# Fitting a minibinder to a catechol 2,3-dioxygenase-like enzyme

The site posed a problem of mixed chemistry: a binder had to cover nonpolar helical side chains while accommodating glycine- and proline-rich loops and charges of both signs. The target was a catechol 2,3-dioxygenase-like enzyme of the lactoylglutathione lyase family, from Alphaproteobacteria.

Target sequence: MTRLVGPLRQVGIIVDDIDAAMLHWTHVVGVGPFVVFRNLEFDEDYHYRGTRAKPPVTSIAVGHSAGLQVEIIQQHNDAPSAYRDFLAAGRTGLQHVSTWCDDPAQYDSARQRLLDQGLTLVHEGRAAGGPCRFAYFSGAGEAWPQIEISEALIPSVKPLSDFLIAQAAIWDGTNPILDINAVIPLIYGEPDA

Starting 87-residue minibinder: MPDEIQAVYDKERKKFFINVQKDKDYSLSLKTDEDGNIKSFEAKIKKSKVTGSVELDSDGKGVKIIGDYRIEVVERNGLVFIRIKRI

Predicted starting complex, target first:
Amino acid sequence: MTRLVGPLRQVGIIVDDIDAAMLHWTHVVGVGPFVVFRNLEFDEDYHYRGTRAKPPVTSIAVGHSAGLQVEIIQQHNDAPSAYRDFLAAGRTGLQHVSTWCDDPAQYDSARQRLLDQGLTLVHEGRAAGGPCRFAYFSGAGEAWPQIEISEALIPSVKPLSDFLIAQAAIWDGTNPILDINAVIPLIYGEPDA
Amino acid sequence: MPDEIQAVYDKERKKFFINVQKDKDYSLSLKTDEDGNIKSFEAKIKKSKVTGSVELDSDGKGVKIIGDYRIEVVERNGLVFIRIKRI
Repeated sequence: MTRLVGPLRQVGIIVDDIDAAMLHWTHVVGVGPFVVFRNLEFDEDYHYRGTRAKPPVTSIAVGHSAGLQVEIIQQHNDAPSAYRDFLAAGRTGLQHVSTWCDDPAQYDSARQRLLDQGLTLVHEGRAAGGPCRFAYFSGAGEAWPQIEISEALIPSVKPLSDFLIAQAAIWDGTNPILDINAVIPLIYGEPDA
Repeated sequence: MPDEIQAVYDKERKKFFINVQKDKDYSLSLKTDEDGNIKSFEAKIKKSKVTGSVELDSDGKGVKIIGDYRIEVVERNGLVFIRIKRI
């Protein structure tokens, strides 16, 4: 059996209040700690249903249950997107599952395979300022969560998820939301002595 | 929001992974050679603009003060972390 690119690594949760959602996931479910990126605009190379479109502006929170990332997304603008479609249908909650790779050829093959299987490409673009591609696919009738493929294992992105996995393993329930401006230098920079 | 920019440049893909929320008060641009090595930078932080370059040591690390800003650069594993922070 050939997997798309690898195991499922993320569940994507669409909400209208990301702060309330983080409180639920940390206090009720016990997933944490989270980091949050606020008012993040996707790269200009963004396509909605095959047509170049204005990119969404979102806030994105990520936290881990072992190897599974919980991604919470709130869209702030009216740009066309899978997230706007979900909200416009009167829905919040589980919107997608994601599988991750680092190899652009594997990404391209998986994208084409989903198209060949008859899934609809809902939107695609680049997260995190541009290096990491993502694509969202829906099946007939939208009965299932959408399938995302993403280059989230590339060297510029993977260290963040690795850090959050490690933090989750030792998390005692305090400091549920880490300051992203403190985290990035710890991972990629030179921490103070 | 602190008076700083933090960014991670992916040399292979020649694109930023930027931690700072994009808005009109904060921007960063880089001039690079064909191999992705950073030659100079230009940053806008609120009302201020700072430009320059930072020499890296043999470990891929550099720190420089330009005007009221401390610039920290760490190059590691094909990535360049750059932090520009008002002192």

All structures and binding outcomes here were computed, not measured. Residues belong to the binder unless identified as the target's.

## 1. Glu4Asp/Lys61Arg

Glu4, on strand 1, grazed target Asn181, while Lys61, on strand 6, formed a salt bridge with target Glu190. In the prediction, Glu4Asp/Lys61Arg appeared to impair binding severely. No reliable binding geometry emerged. Both charges were conserved, so side-chain shape may have mattered at either position.

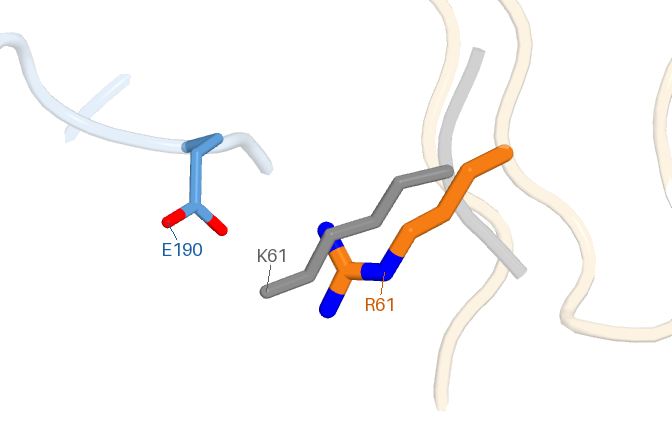
Lys61Arg overlaid on the earlier pose near target Glu190, with the old side chain gray, the new one orange and the target blue. Only one of the repeated predictions is pictured each time, with dashes for its possible hydrogen bonds; a bond that most other predictions lack is treated as absent in the text.

## 2. Phe16Leu/Phe81Tyr

Phe16, on strand 2, shared a backbone hydrogen bond with target Gly130. Phe81, on strand 8, lay against target Ile184, Pro185, Tyr188 and Gly189. When Phe16Leu/Phe81Tyr was introduced, the modelled complex was much weaker. The binder's placement was uncertain. Burying a hydroxyl in that nonpolar patch could be costly, although neither mutation was tested alone.

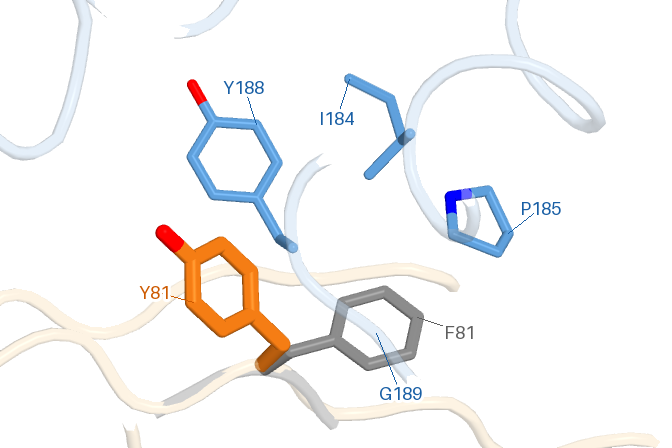
Phe81Tyr overlaid near target Ile184, Pro185, Tyr188 and Gly189.

## 3. Asp10Ile/Leu79Thr

Asp10, on strand 1, hydrogen-bonded to target Ser156, and Leu79, on strand 8, touched target Pro155, Ser156 and Tyr188. With Asp10Ile/Leu79Thr, the binder was predicted to bind far less tightly. It found no dependable position. Isoleucine cannot supply that hydrogen bond and threonine offers less nonpolar surface, so either might have contributed.

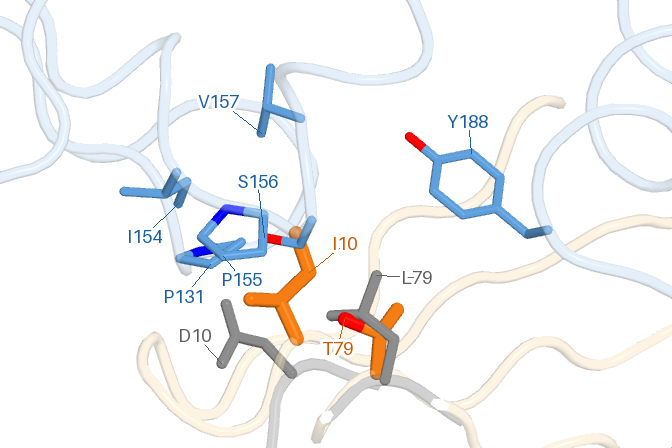
Asp10Ile/Leu79Thr overlaid near target Pro131, Pro155, Ser156 and Tyr188.

## 4. Phe17Trp/Val74Ala/Leu79Phe

Phe17, on strand 2, contacted target Ala128, Pro131, Ser156 and Tyr188. Val74, on strand 7, met target Gly189, and Leu79 covered target Pro155, Ser156 and Tyr188. Predicted affinity for the target worsened sharply with Phe17Trp/Val74Ala/Leu79Phe. No trustworthy arrangement resulted. The larger rings may have crowded their shared patch, or alanine may have left a gap.

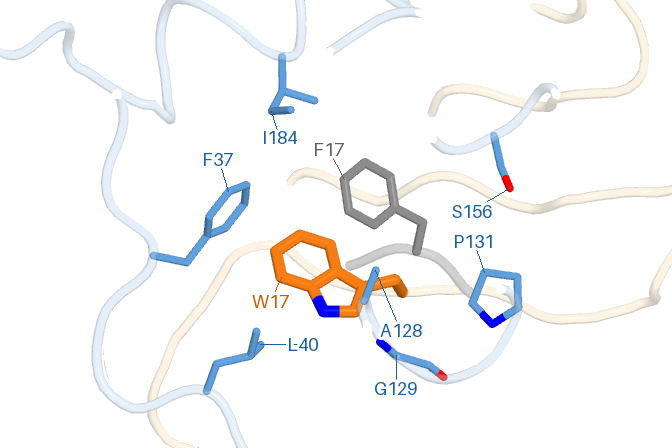
Phe17Trp overlaid near target Phe37, Ala128, Pro131 and Ser156.

## 5. Ile65Thr

Ile65, on strand 6, had no persistent contact with the target. Compared with the best design so far, still the starting one, Ile65Thr had much worse computed binding. Its position was unresolved, and interface contacts did not explain the loss.

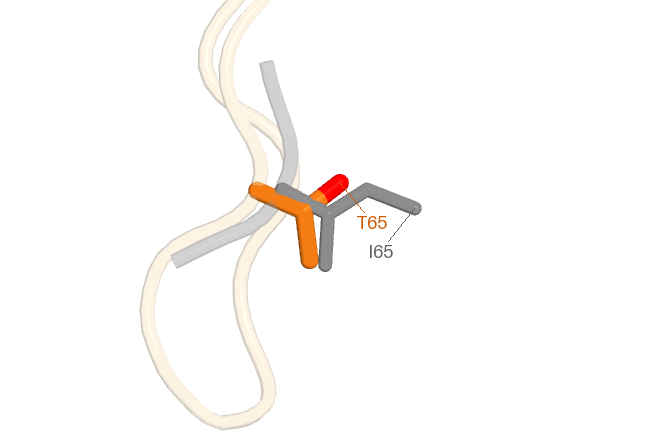
Ile65Thr, with no target residue close enough to draw.

## 6. Glu4Leu

Glu4Leu replaced the acid that lightly brushed target Asn181. The computed verdict was a greatly impaired binder. No convincing pose formed. So slight a contact did not account for the result, though position 4 was evidently sensitive.

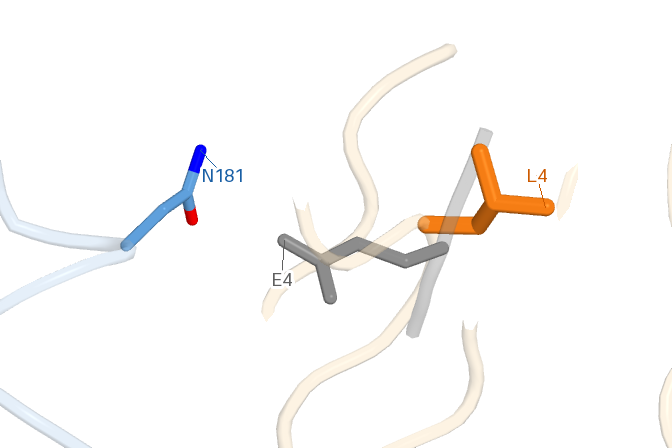
Glu4Leu overlaid near target Asn181.

## 7. Asn19Gln/Asp59Ser

Neither Asn19, on strand 2, nor Asp59, in a loop, touched the target consistently. Asn19Gln/Asp59Ser appeared to improve modelled binding, and both mutations were carried forward.

Gln19 still made no lasting contact, and Ser59 only skimmed target Pro191. The binder shifted, bringing Arg13 into a hydrogen bond with the backbone of target Gly130, but also near the like charge of target Arg126. Asp10 lost its bond to target Ser156. The gain may have come indirectly from this repositioning and could not be assigned to either mutation.

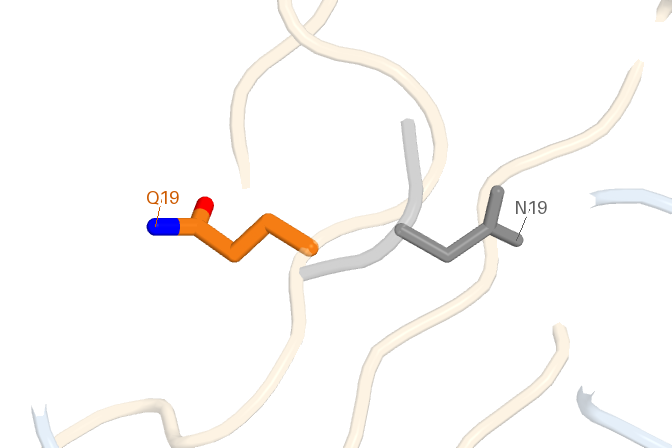
Asn19Gln, with no target residue close enough to draw.

## 8. Asn77Met

Loop residue Asn77 made glancing contact with target Pro155 and Ser156. When Asn77Met was introduced, the predicted complex was far weaker. The binder could not be placed reliably. Asparagine often suits tight turns, so methionine may have disturbed the loop.

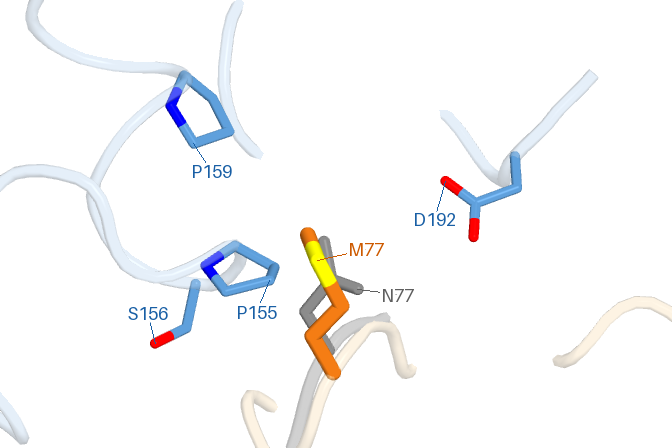
Asn77Met overlaid near target Pro155, Ser156, Pro159 and Asp192.

## 9. Ile18Phe

Ile18, on strand 2, rested against target Phe37, Ile184 and Tyr188. With Ile18Phe, the binder was expected to bind about as tightly, and the mutation was not adopted here.

The ring touched target Phe37, Ile180 and Ile184. A shift in pose restored the bond from Asp10 to target Ser156 but broke that from Arg13 to target Gly130. These exchanges may have roughly cancelled.

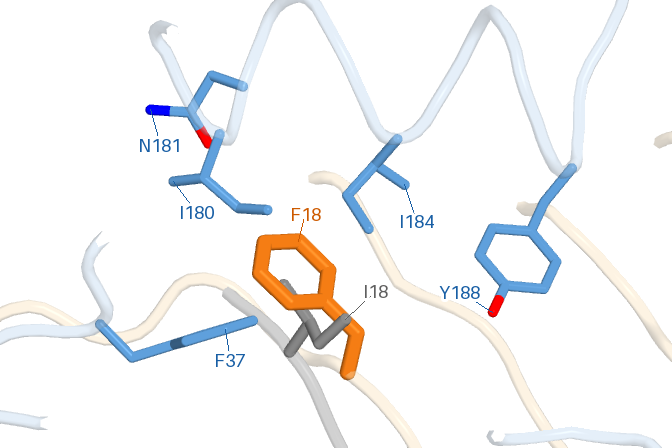
Ile18Phe with target Phe37, Ile180, Ile184 and Tyr188.

## 10. Val20Leu/Asn77Ala/Phe81Leu

Loop residue Val20 contacted target Ile180, Asn181 and Ile184. Asn77 brushed target Pro155 and Ser156, and Phe81 covered the patch around target Pro185 and Tyr188. Computed affinity fell steeply with Val20Leu/Asn77Ala/Phe81Leu. No credible pose remained. Losing the broad ring or the loop asparagine was a plausible cause, but the effects were not separable.

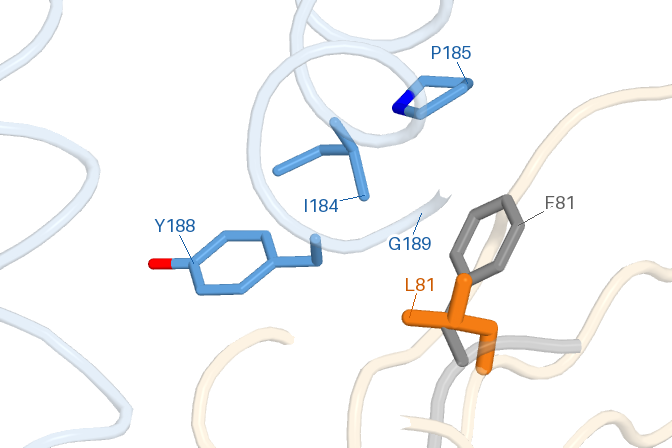
Phe81Leu with target Ile184, Pro185, Tyr188 and Gly189.

## 11. Asp10Thr/Lys61Met/Val74Met

In the best design so far, Asp10 grazed target Gly130 and Pro131, Lys61 skimmed target Pro191, and Val74 met target Gly189 and Pro191. Against that design, the predicted binding of Asp10Thr/Lys61Met/Val74Met was judged much worse.

Thr10 formed a backbone hydrogen bond with target Gly129, Met74 reached target Ile184 and Pro185, and Met61 had no stable partner. The binder moved, breaking the bond from Gln6 to the backbone of target Asn181 and parting Val8 from target Tyr188. The new contacts apparently did not compensate.

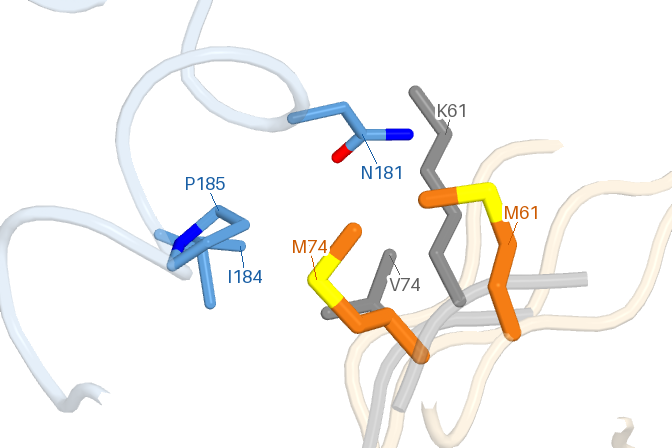
Lys61Met/Val74Met with target Asn181, Ile184 and Pro185.

## 12. Arg13Tyr/Ile18Phe/Leu79Val

Loop residue Arg13 formed a salt bridge with target Asp43 and bonded to the backbone of target Gly129 and Gly130, but sat near target Arg126. Ile18 touched target Phe37, Ile184 and Tyr188, and Leu79 met target Ser156 and Tyr188. The computed verdict on Arg13Tyr/Ile18Phe/Leu79Val was an improved binder, and all three mutations were kept.

Tyr13 lay against target Pro104, Pro131 and Ile154, Phe18 against target Phe37, Ile180 and Ile184, and Val79 against target Pro155, Ser156 and Tyr188. Asp10 regained its bond to target Ser156, while Val20 left target Ile180 and Ile184. Aromatic rings suit proline surfaces, and tyrosine may also have relieved charge repulsion. Ile18Phe alone had been neutral, suggesting that the gain involved the other mutations or the combination.

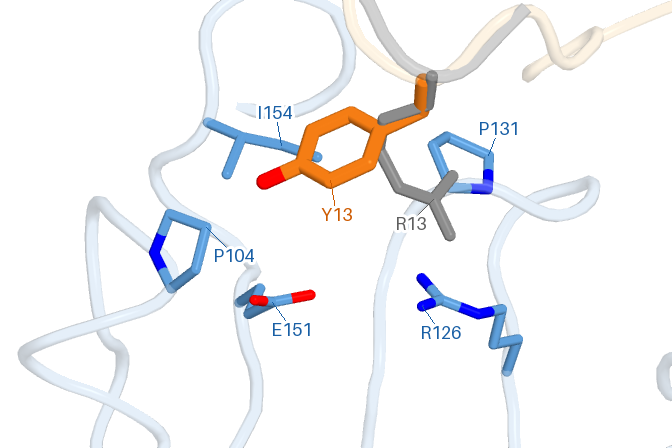
Arg13Tyr with target Pro104, Arg126, Pro131 and Ile154.

## 13. Asp10Phe

Asp10 now touched target Pro131 and hydrogen-bonded to target Ser156. Asp10Phe appeared to impair predicted binding greatly. The ring kept both neighbours but lacked the hydrogen bond, and Tyr13 lost target Pro104 and Ile154. Both lost polarity and added bulk may have mattered.

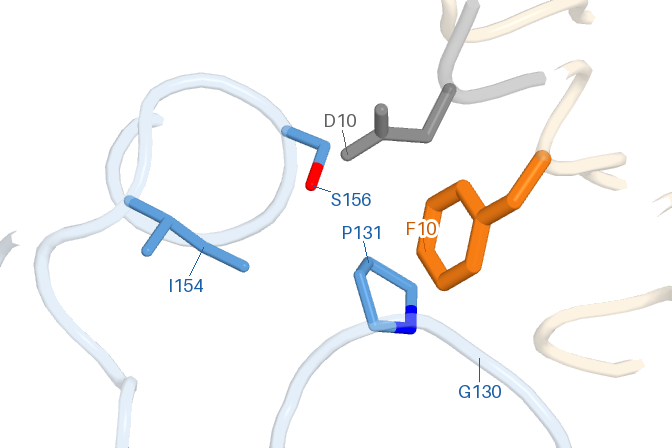
Asp10Phe with target Gly130, Pro131, Ile154 and Ser156.

## 14. Asp10Ser

Asp10Ser put a small, neutral side chain where the acid met target Pro131 and Ser156. When it was introduced, the modelled complex was much weaker. Ser10 held no persistent contact, and Lys15 lost target Pro131. Polarity alone seemed insufficient, and aspartate's reach or charge was probably needed.

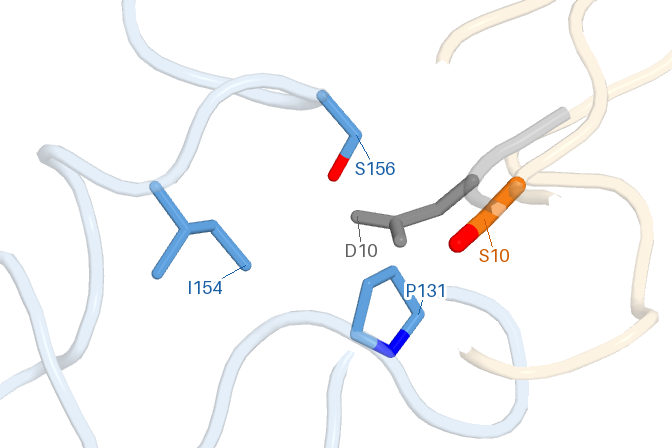
Asp10Ser with target Pro131, Ile154 and Ser156.

## 15. Val20Ser

Val20 by now rested only against target Asn181. With Val20Ser, the binder was predicted to bind more tightly, and the mutation was kept. Ser20 scarcely touched that asparagine, so contacts did not explain the gain. A small polar residue may have better suited a loop position that had lost its nonpolar partners.

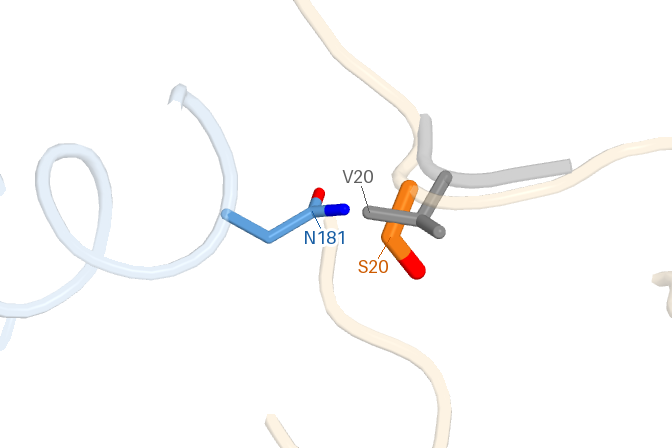
Val20Ser with target Asn181.

## What this target wants from a binder

The best design overall carried Arg13Tyr/Ile18Phe/Asn19Gln/Val20Ser/Asp59Ser/Leu79Val. Its predicted binding was far better than the starting design's, with a confidently modelled interface.

Final sequence: MPDEIQAVYDKEYKKFFFQSQKDKDYSLSLKTDEDGNIKSFEAKIKKSKVTGSVELDSSGKGVKIIGDYRIEVVERNGVVFIRIKRI

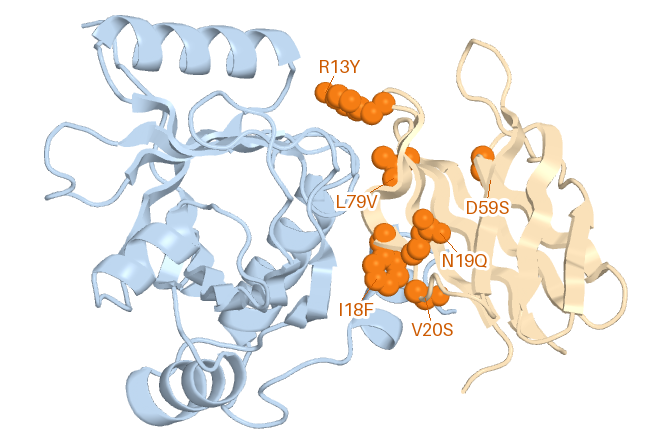
The final complex, with the target pale blue, the binder pale orange and side chains that differ from the start as orange spheres.

The predictions favored an aromatic face: Tyr13 and Phe17 around target Pro131, Phe18 near target Phe37, and Phe81 across target Ile184, Pro185 and Tyr188. Isoleucine served about equally at position 18. Compact valines at 8, 74 and 79 completed the packing.

Among polar contacts, Asp10 beside target Ser156 had the clearest support, since every variant replacing it fared far worse, although variant 7 improved without that hydrogen bond. The favored design also had Gln6 and Arg76 bonding to target backbone, Lys61 paired with target Glu190, and a small polar residue at 20.

The predictions argued against replacing Asp10, and against Glu4Leu, Ile65Thr and Asn77Met despite their peripheral positions. Mutations at Phe17, Lys61, Val74 and Phe81 were disfavored too, but were tried only in combinations, so their individual costs remained uncertain.